User: What surface of the target does this minibinder cover? The target is a Listeria protein of the AcrIIA9 family of Cas9 inhibitors.

Target: MGTIDIKDWTIKQNAIQKMLKEMEEEHTGTDDIVHNWICEQDDITLFEGVMKKGRTIKDAIQYCATKASSQKTDNVAMIDDQTVFSWIREYFLLEKLPNNKGKAVVKANAT

Starting binder: NIIYAEMLRRGVEQDDPEVIEMIVDAVIEEMYEFYRELEEAGEGEYEYDYEPLTPEKIRRTRRILRREIRENPDEFIGFVLEKVERANQ

Advisor: It covers the target's N-terminal segment around Ile4, the helical face from Ile6 to Lys21, and a helix end and loop from Met51 to Gly54. All structures and outcomes here come from predictions of the interface, not from binding measurements. Each mutant alters the binder and is compared with the reference, the best design so far.

User: What happens with Asp49 to Glu and Phe76 to Val?

Advisor: The pair is predicted to diminish binding. In the binder's loop, Glu49 keeps the salt bridge to target Lys18 but lies less closely against it. In helix 4, valine hardly reaches target Ile4, which phenylalanine covers. Either loss could matter.

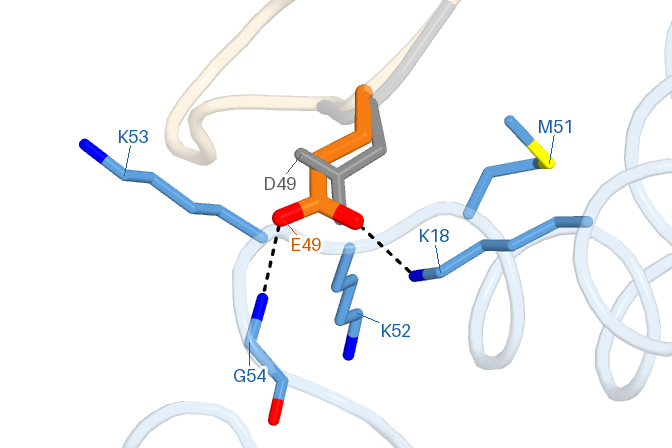
Asp49 to Glu near target Lys18 and Lys53, with the old side chain gray, the new one orange and target residues blue. Dashes in these pictures mark polar contacts in a single prediction; a bond that most other predictions lack is treated as absent in the text.

User: And Phe34 to Tyr with Asp49 to Gln?

Advisor: The predicted effect is negative. Tyr34 in helix 2 keeps the ring's contacts with target Lys7, Thr10 and Ile11. Neutral Gln49 replaces the salt bridge to target Lys18 with a hydrogen bond, and binder Glu51 loses its bridge to target Lys21, so weaker charge pairing may contribute.

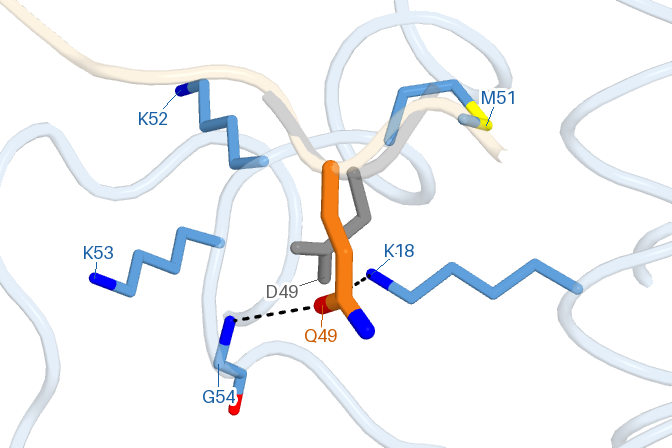
Asp49 to Gln beside target Lys18 and Met51.

User: How about Met31 to Ile and Glu68 to Val?

Advisor: This mutant is predicted to stabilize the complex and becomes the reference. Residue 31 in helix 2 shifts from target Thr10 to Trp9, while residue 68 in helix 3 gives up its hydrogen bond to that tryptophan. Binder Ile64 and Phe76 gain contacts with target Trp9 and Ile6, respectively. Better nonpolar packing is plausible, though neither mutation can be credited alone.

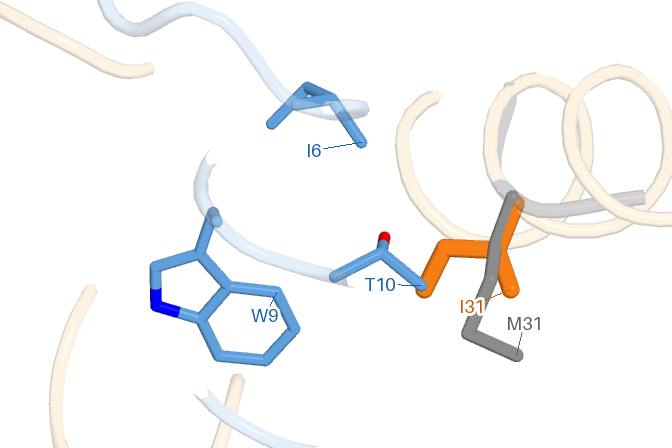
Met31 to Ile among target Ile6, Trp9 and Thr10.

User: What do Tyr50 to Phe and Leu65 to Phe do?

Advisor: They are computed to be unfavorable. Without its hydroxyl, loop residue 50 no longer rests against target Asn14 and Met51, and neighboring loop contacts rearrange. Phe65 in helix 3 reaches target Ile6 as well as Trp9, apparently without compensating.

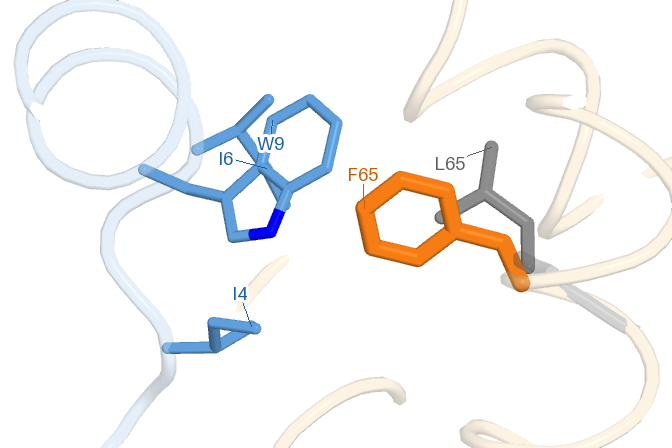
Leu65 to Phe near target Ile6 and Trp9, with the old binder overlaid on the new pose.

User: Glu47 to Phe and Glu82 to Arg?

Advisor: These are predicted to be harmless, but bring no gain and are not kept. Loop residue 47 bonds to target Lys53 through its backbone, which phenylalanine also supplies. Arg82 in helix 4 still touches target Thr3, without glutamate's hydrogen bond.

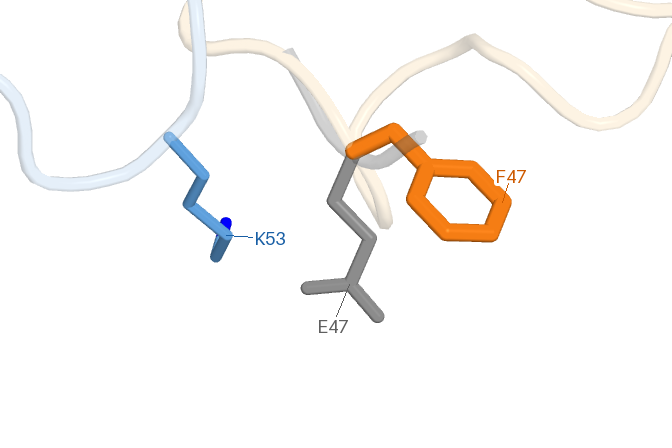
Glu47 to Phe beside target Lys53.

User: What about Tyr50 to Val, Glu75 to Ser and Gly78 to His?

Advisor: Together they are predicted to destabilize the complex. Val50 retains target Met51 but loses Asn14, perhaps for lack of reach. In helix 4, Ser75 preserves the backbone bond to target Ile4 and His78 settles against target Met1 and Thr3, but Phe76 leaves target Ile6.

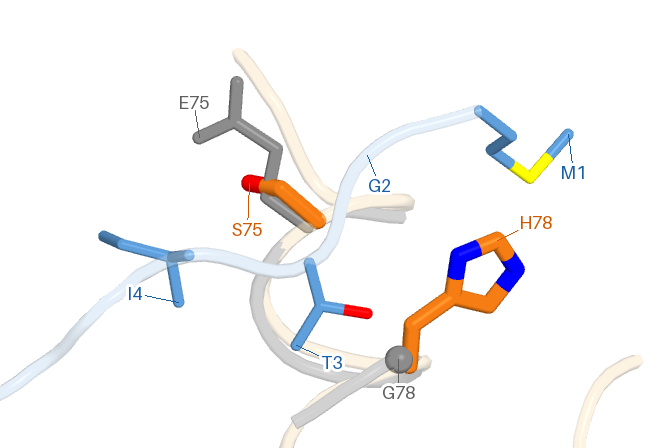
Glu75 to Ser and Gly78 to His along target Met1 to Ile4.

User: And Arg9 to Leu, Asp74 to Tyr and Glu82 to His?

Advisor: The predicted effect is neutral, so the reference stays. Residue 9 in helix 1 is off the interface, and residue 74 only brushes the target's N-terminus. His82 loses glutamate's contacts with target Thr3, suggesting that they are dispensable.

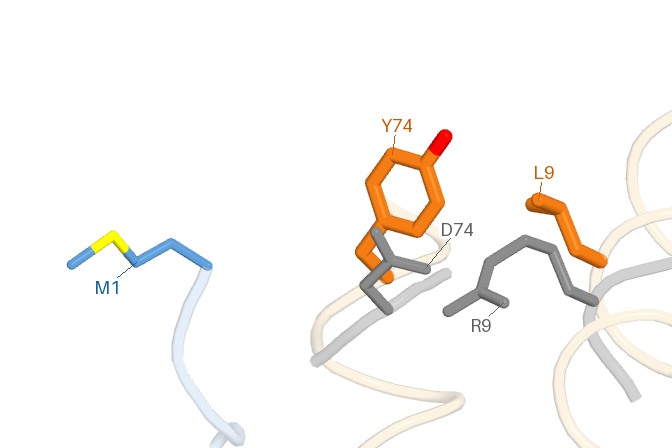
Asp74 to Tyr and Arg9 to Leu, with target Met1.

User: How do Met7 to Arg, Val27 to Ala and Tyr46 to Gly fare?

Advisor: They are predicted to boost binding, and all carry forward into the new reference. Arg7 makes no lasting contact, and Gly46 only grazes target Lys53. In helix 2, Ala27 still meets target Ile6, Ile31 joins it, and Glu30 and Glu33 come against target Lys7. The smaller alanine may let the helix sit closer, but its effect is not isolated.

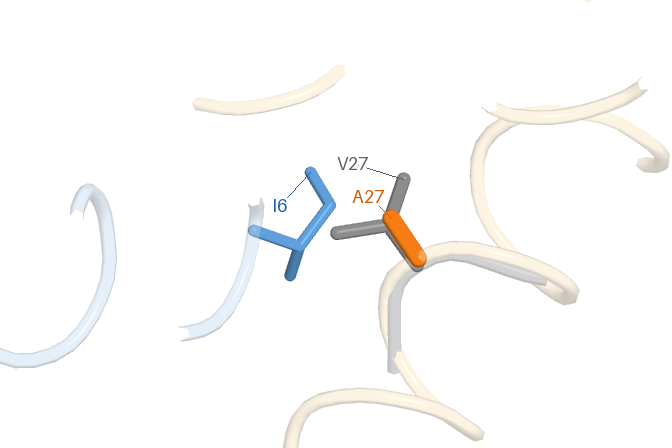
Val27 to Ala beside target Ile6.

User: What follows from Ile31 to Val, Glu51 to Ala and Phe79 to Tyr?

Advisor: Predicted binding is essentially unchanged, and the reference stands. Tyr79 adds hydrogen bonds to the backbone of target Ile4 and Ile6. However, Val31 loosens from target Ile6 and Ala51 cannot pair with target Lys21, so gains and losses may cancel.

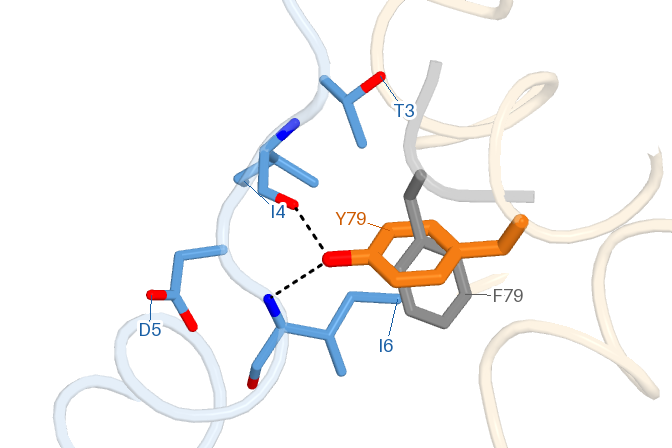
Phe79 to Tyr along target Thr3 to Ile6.

User: Asp49 to Glu, Glu51 to Asp and Glu75 to Thr?

Advisor: This combination is computed to be neutral and is not adopted. The swapped loop acids keep their salt bridges to target Lys18 and Lys21, suggesting that length can vary when charge is preserved. Thr75 trades the backbone bond with target Ile4 for contact with target Gly2 and Thr3.

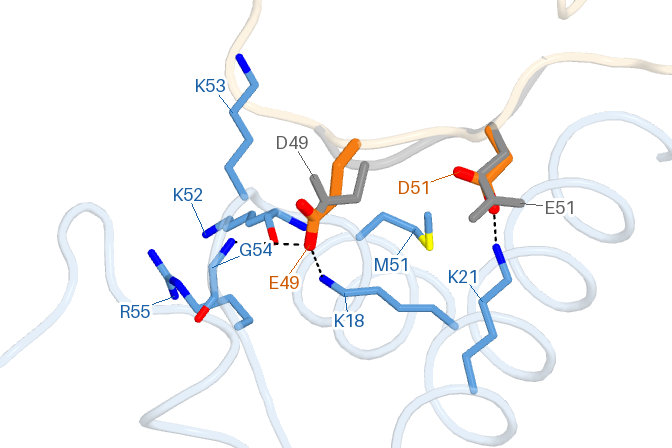
Asp49 to Glu and Glu51 to Asp near target Lys18 and Lys21.

User: What about Tyr35 to Ser, Gly46 to Gln and Tyr50 to Leu?

Advisor: They are predicted to be harmful. Ser35 in helix 2 loses tyrosine's hydrogen bond to target Asn14, and Leu50 only skims target Asn14 and Met51. Gln46 reaches target Lys52, but removing the rings around the asparagine probably costs more.

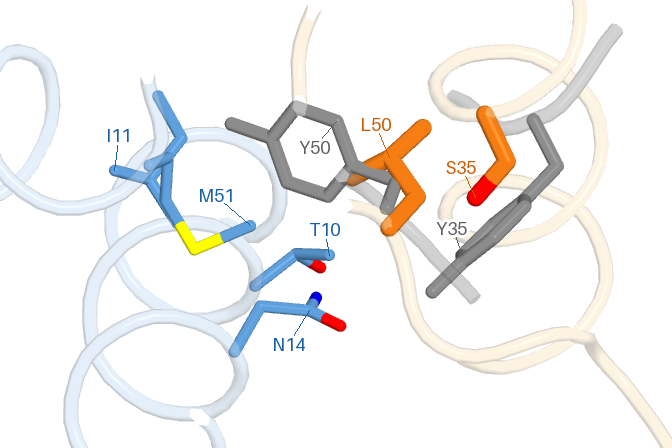
Tyr50 to Leu and Tyr35 to Ser around target Asn14 and Met51.

User: And Ala27 to Gly, Asp49 to Ser and Glu75 to Val?

Advisor: This mutant is predicted to destabilize the complex greatly. Gly27 nearly loses target Ile6, and its helix neighbors shed contacts with target Ile6 and Lys7, perhaps because glycine favors helices poorly. Ser49 hydrogen bonds to target Lys18 in place of the salt bridge, and Val75 lacks the backbone bond to target Ile4.

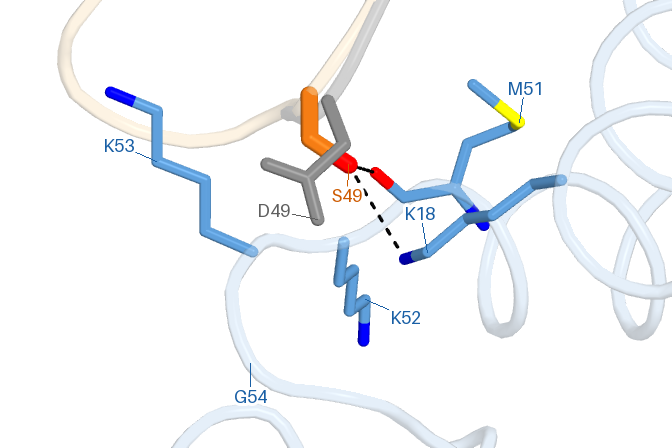
Asp49 to Ser near target Lys18, Met51 and Lys53.

User: What do Glu30 to Arg, Glu75 to Gln and Phe76 to Arg do?

Advisor: They are predicted to diminish binding. Arg30 puts positive charge beside target Lys7, a likely repulsion, and binder Glu37 loses its bridge to that lysine. The backbone bond to target Ile4 passes from residue 75 to Arg76, but phenylalanine's nonpolar contact with target Ile4 and Ile6 disappears.

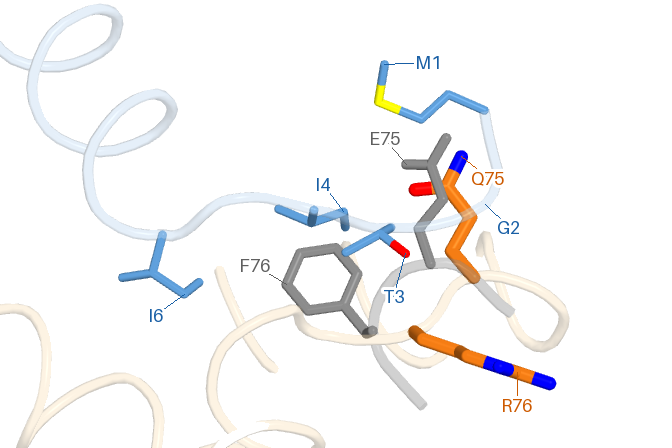
Phe76 to Arg and Glu75 to Gln near target Gly2, Ile4 and Ile6.

User: Glu51 to Ser, Lys57 to Arg and Gly78 to Asp?

Advisor: Little change is predicted, so the reference holds. Ser51 gives up the bridge to target Lys21. Possibly offsetting that, Arg57 in helix 3 hydrogen bonds to target Gln17 as well as Asn14, and Asp78 leans on target Thr3.

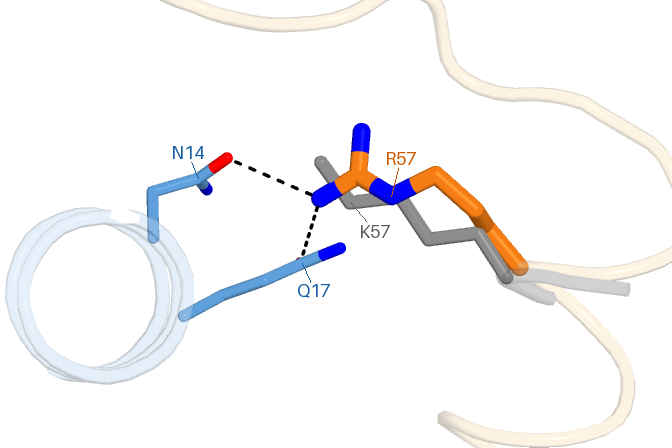
Lys57 to Arg beside target Asn14 and Gln17.

User: How about Glu45 to Ser and Glu47 to Pro?

Advisor: The pair is predicted to be harmless, though it is not carried forward. Loop residue 45 stays clear of the target. Pro47 retains the backbone bond to target Lys53, presumably through its carbonyl, since proline has no amide hydrogen.

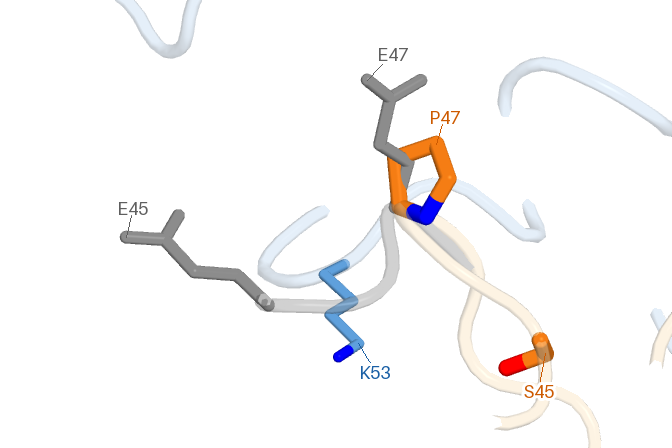
Glu47 to Pro and Glu45 to Ser near target Lys53.

User: What happens with Phe34 to Tyr, Glu51 to Ser and Leu65 to Val?

Advisor: The predicted effect is strongly negative, and the contacts do not explain its size. Tyr34 keeps the same partners, Val65 still meets target Trp9, and losing the bridge to target Lys21 is tolerated in other mutants. A poorly accommodated hydroxyl or thinner cover over the tryptophan might be responsible.

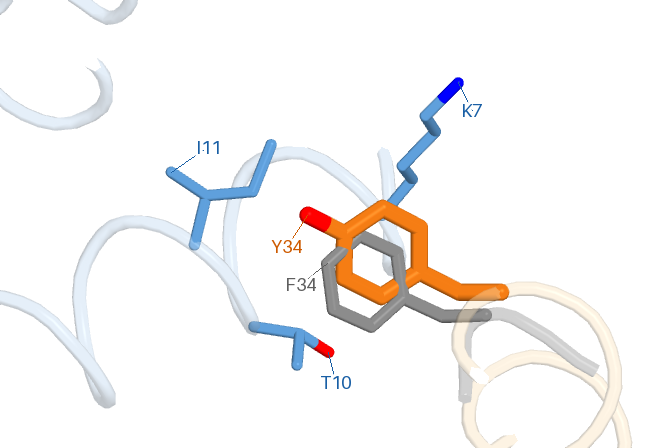
Phe34 to Tyr against target Lys7, Thr10 and Ile11.

User: And Glu43 to Gly with Val68 to Asp?

Advisor: They are computed to be neutral, leaving the reference in place. Loop residue 43 remains outside the interface. Asp68 restores a hydrogen bond to target Trp9, which seems to add little overall.

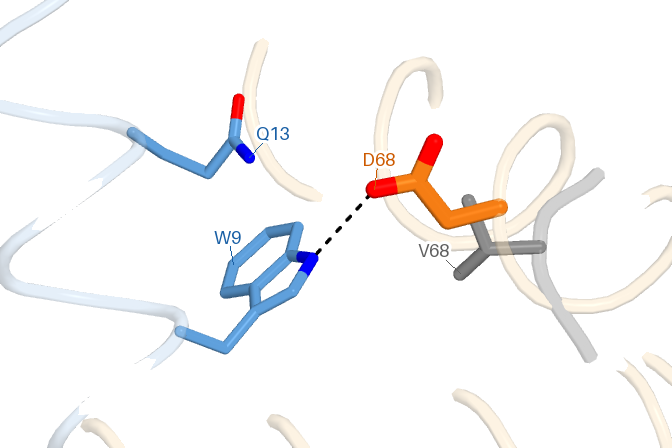
Val68 to Asp near target Trp9 and Gln13.

User: What about Glu33 to Asp, Tyr50 to Leu and Glu75 to Ile?

Advisor: This mutant is computed to be unfavorable. The shorter Asp33 loses the salt bridge to target Lys7. Leu50 keeps its neighbors, but binder Tyr35 loses its hydrogen bond to target Asn14. Ile75 preserves the backbone bond to target Ile4, making the other changes likelier causes.

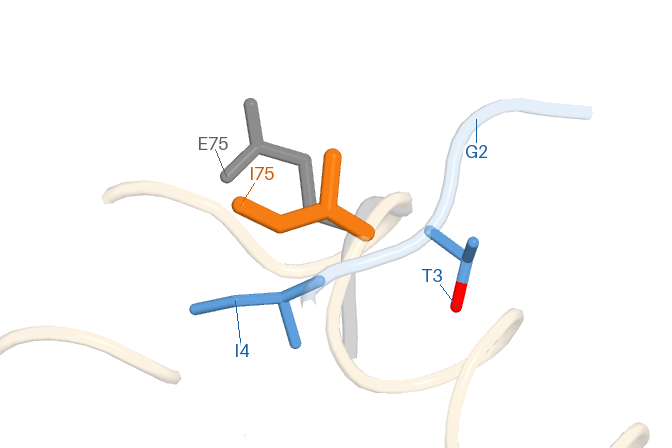
Glu75 to Ile along target Gly2, Thr3 and Ile4.

User: Which design is best overall?

Advisor: The predictions favor the reference that combines Met31 to Ile and Glu68 to Val with Met7 to Arg, Val27 to Ala and Tyr46 to Gly.

Final binder: NIIYAERLRRGVEQDDPEVIEMIVDAAIEEIYEFYRELEEAGEGEGEYDYEPLTPEKIRRTRRILRRVIRENPDEFIGFVLEKVERANQ

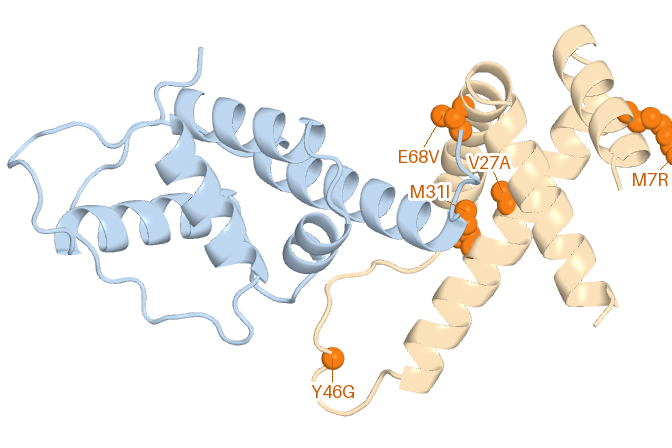
The final complex, with the target pale blue, the binder pale orange and side chains that differ from the start as orange spheres.

User: So what does this target want from a binder?

Advisor: The mutations come in groups, so preferences at single positions are inferences. The predictions favor nonpolar cover for target Ile4, Ile6 and Trp9, supplied by binder Ala27, Ile31, Ile64, Leu65, Phe76 and Phe79. They favor Phe34 against the target helix, and Tyr35 and Tyr50 around target Asn14. Acids at binder positions 30, 33 and 37 suit target Lys7, and an acid at 49 suits target Lys18. Binder position 47, which bonds through its backbone, is more permissive, as are 51 and 82.

The changes to avoid in the binder are those seen only in mutants predicted to bind less well: glycine at 27, positive charge at 30, a shorter acid at 33, tyrosine at 34, a neutral residue at 49, and replacements for Tyr35, Tyr50, Leu65 or Phe76.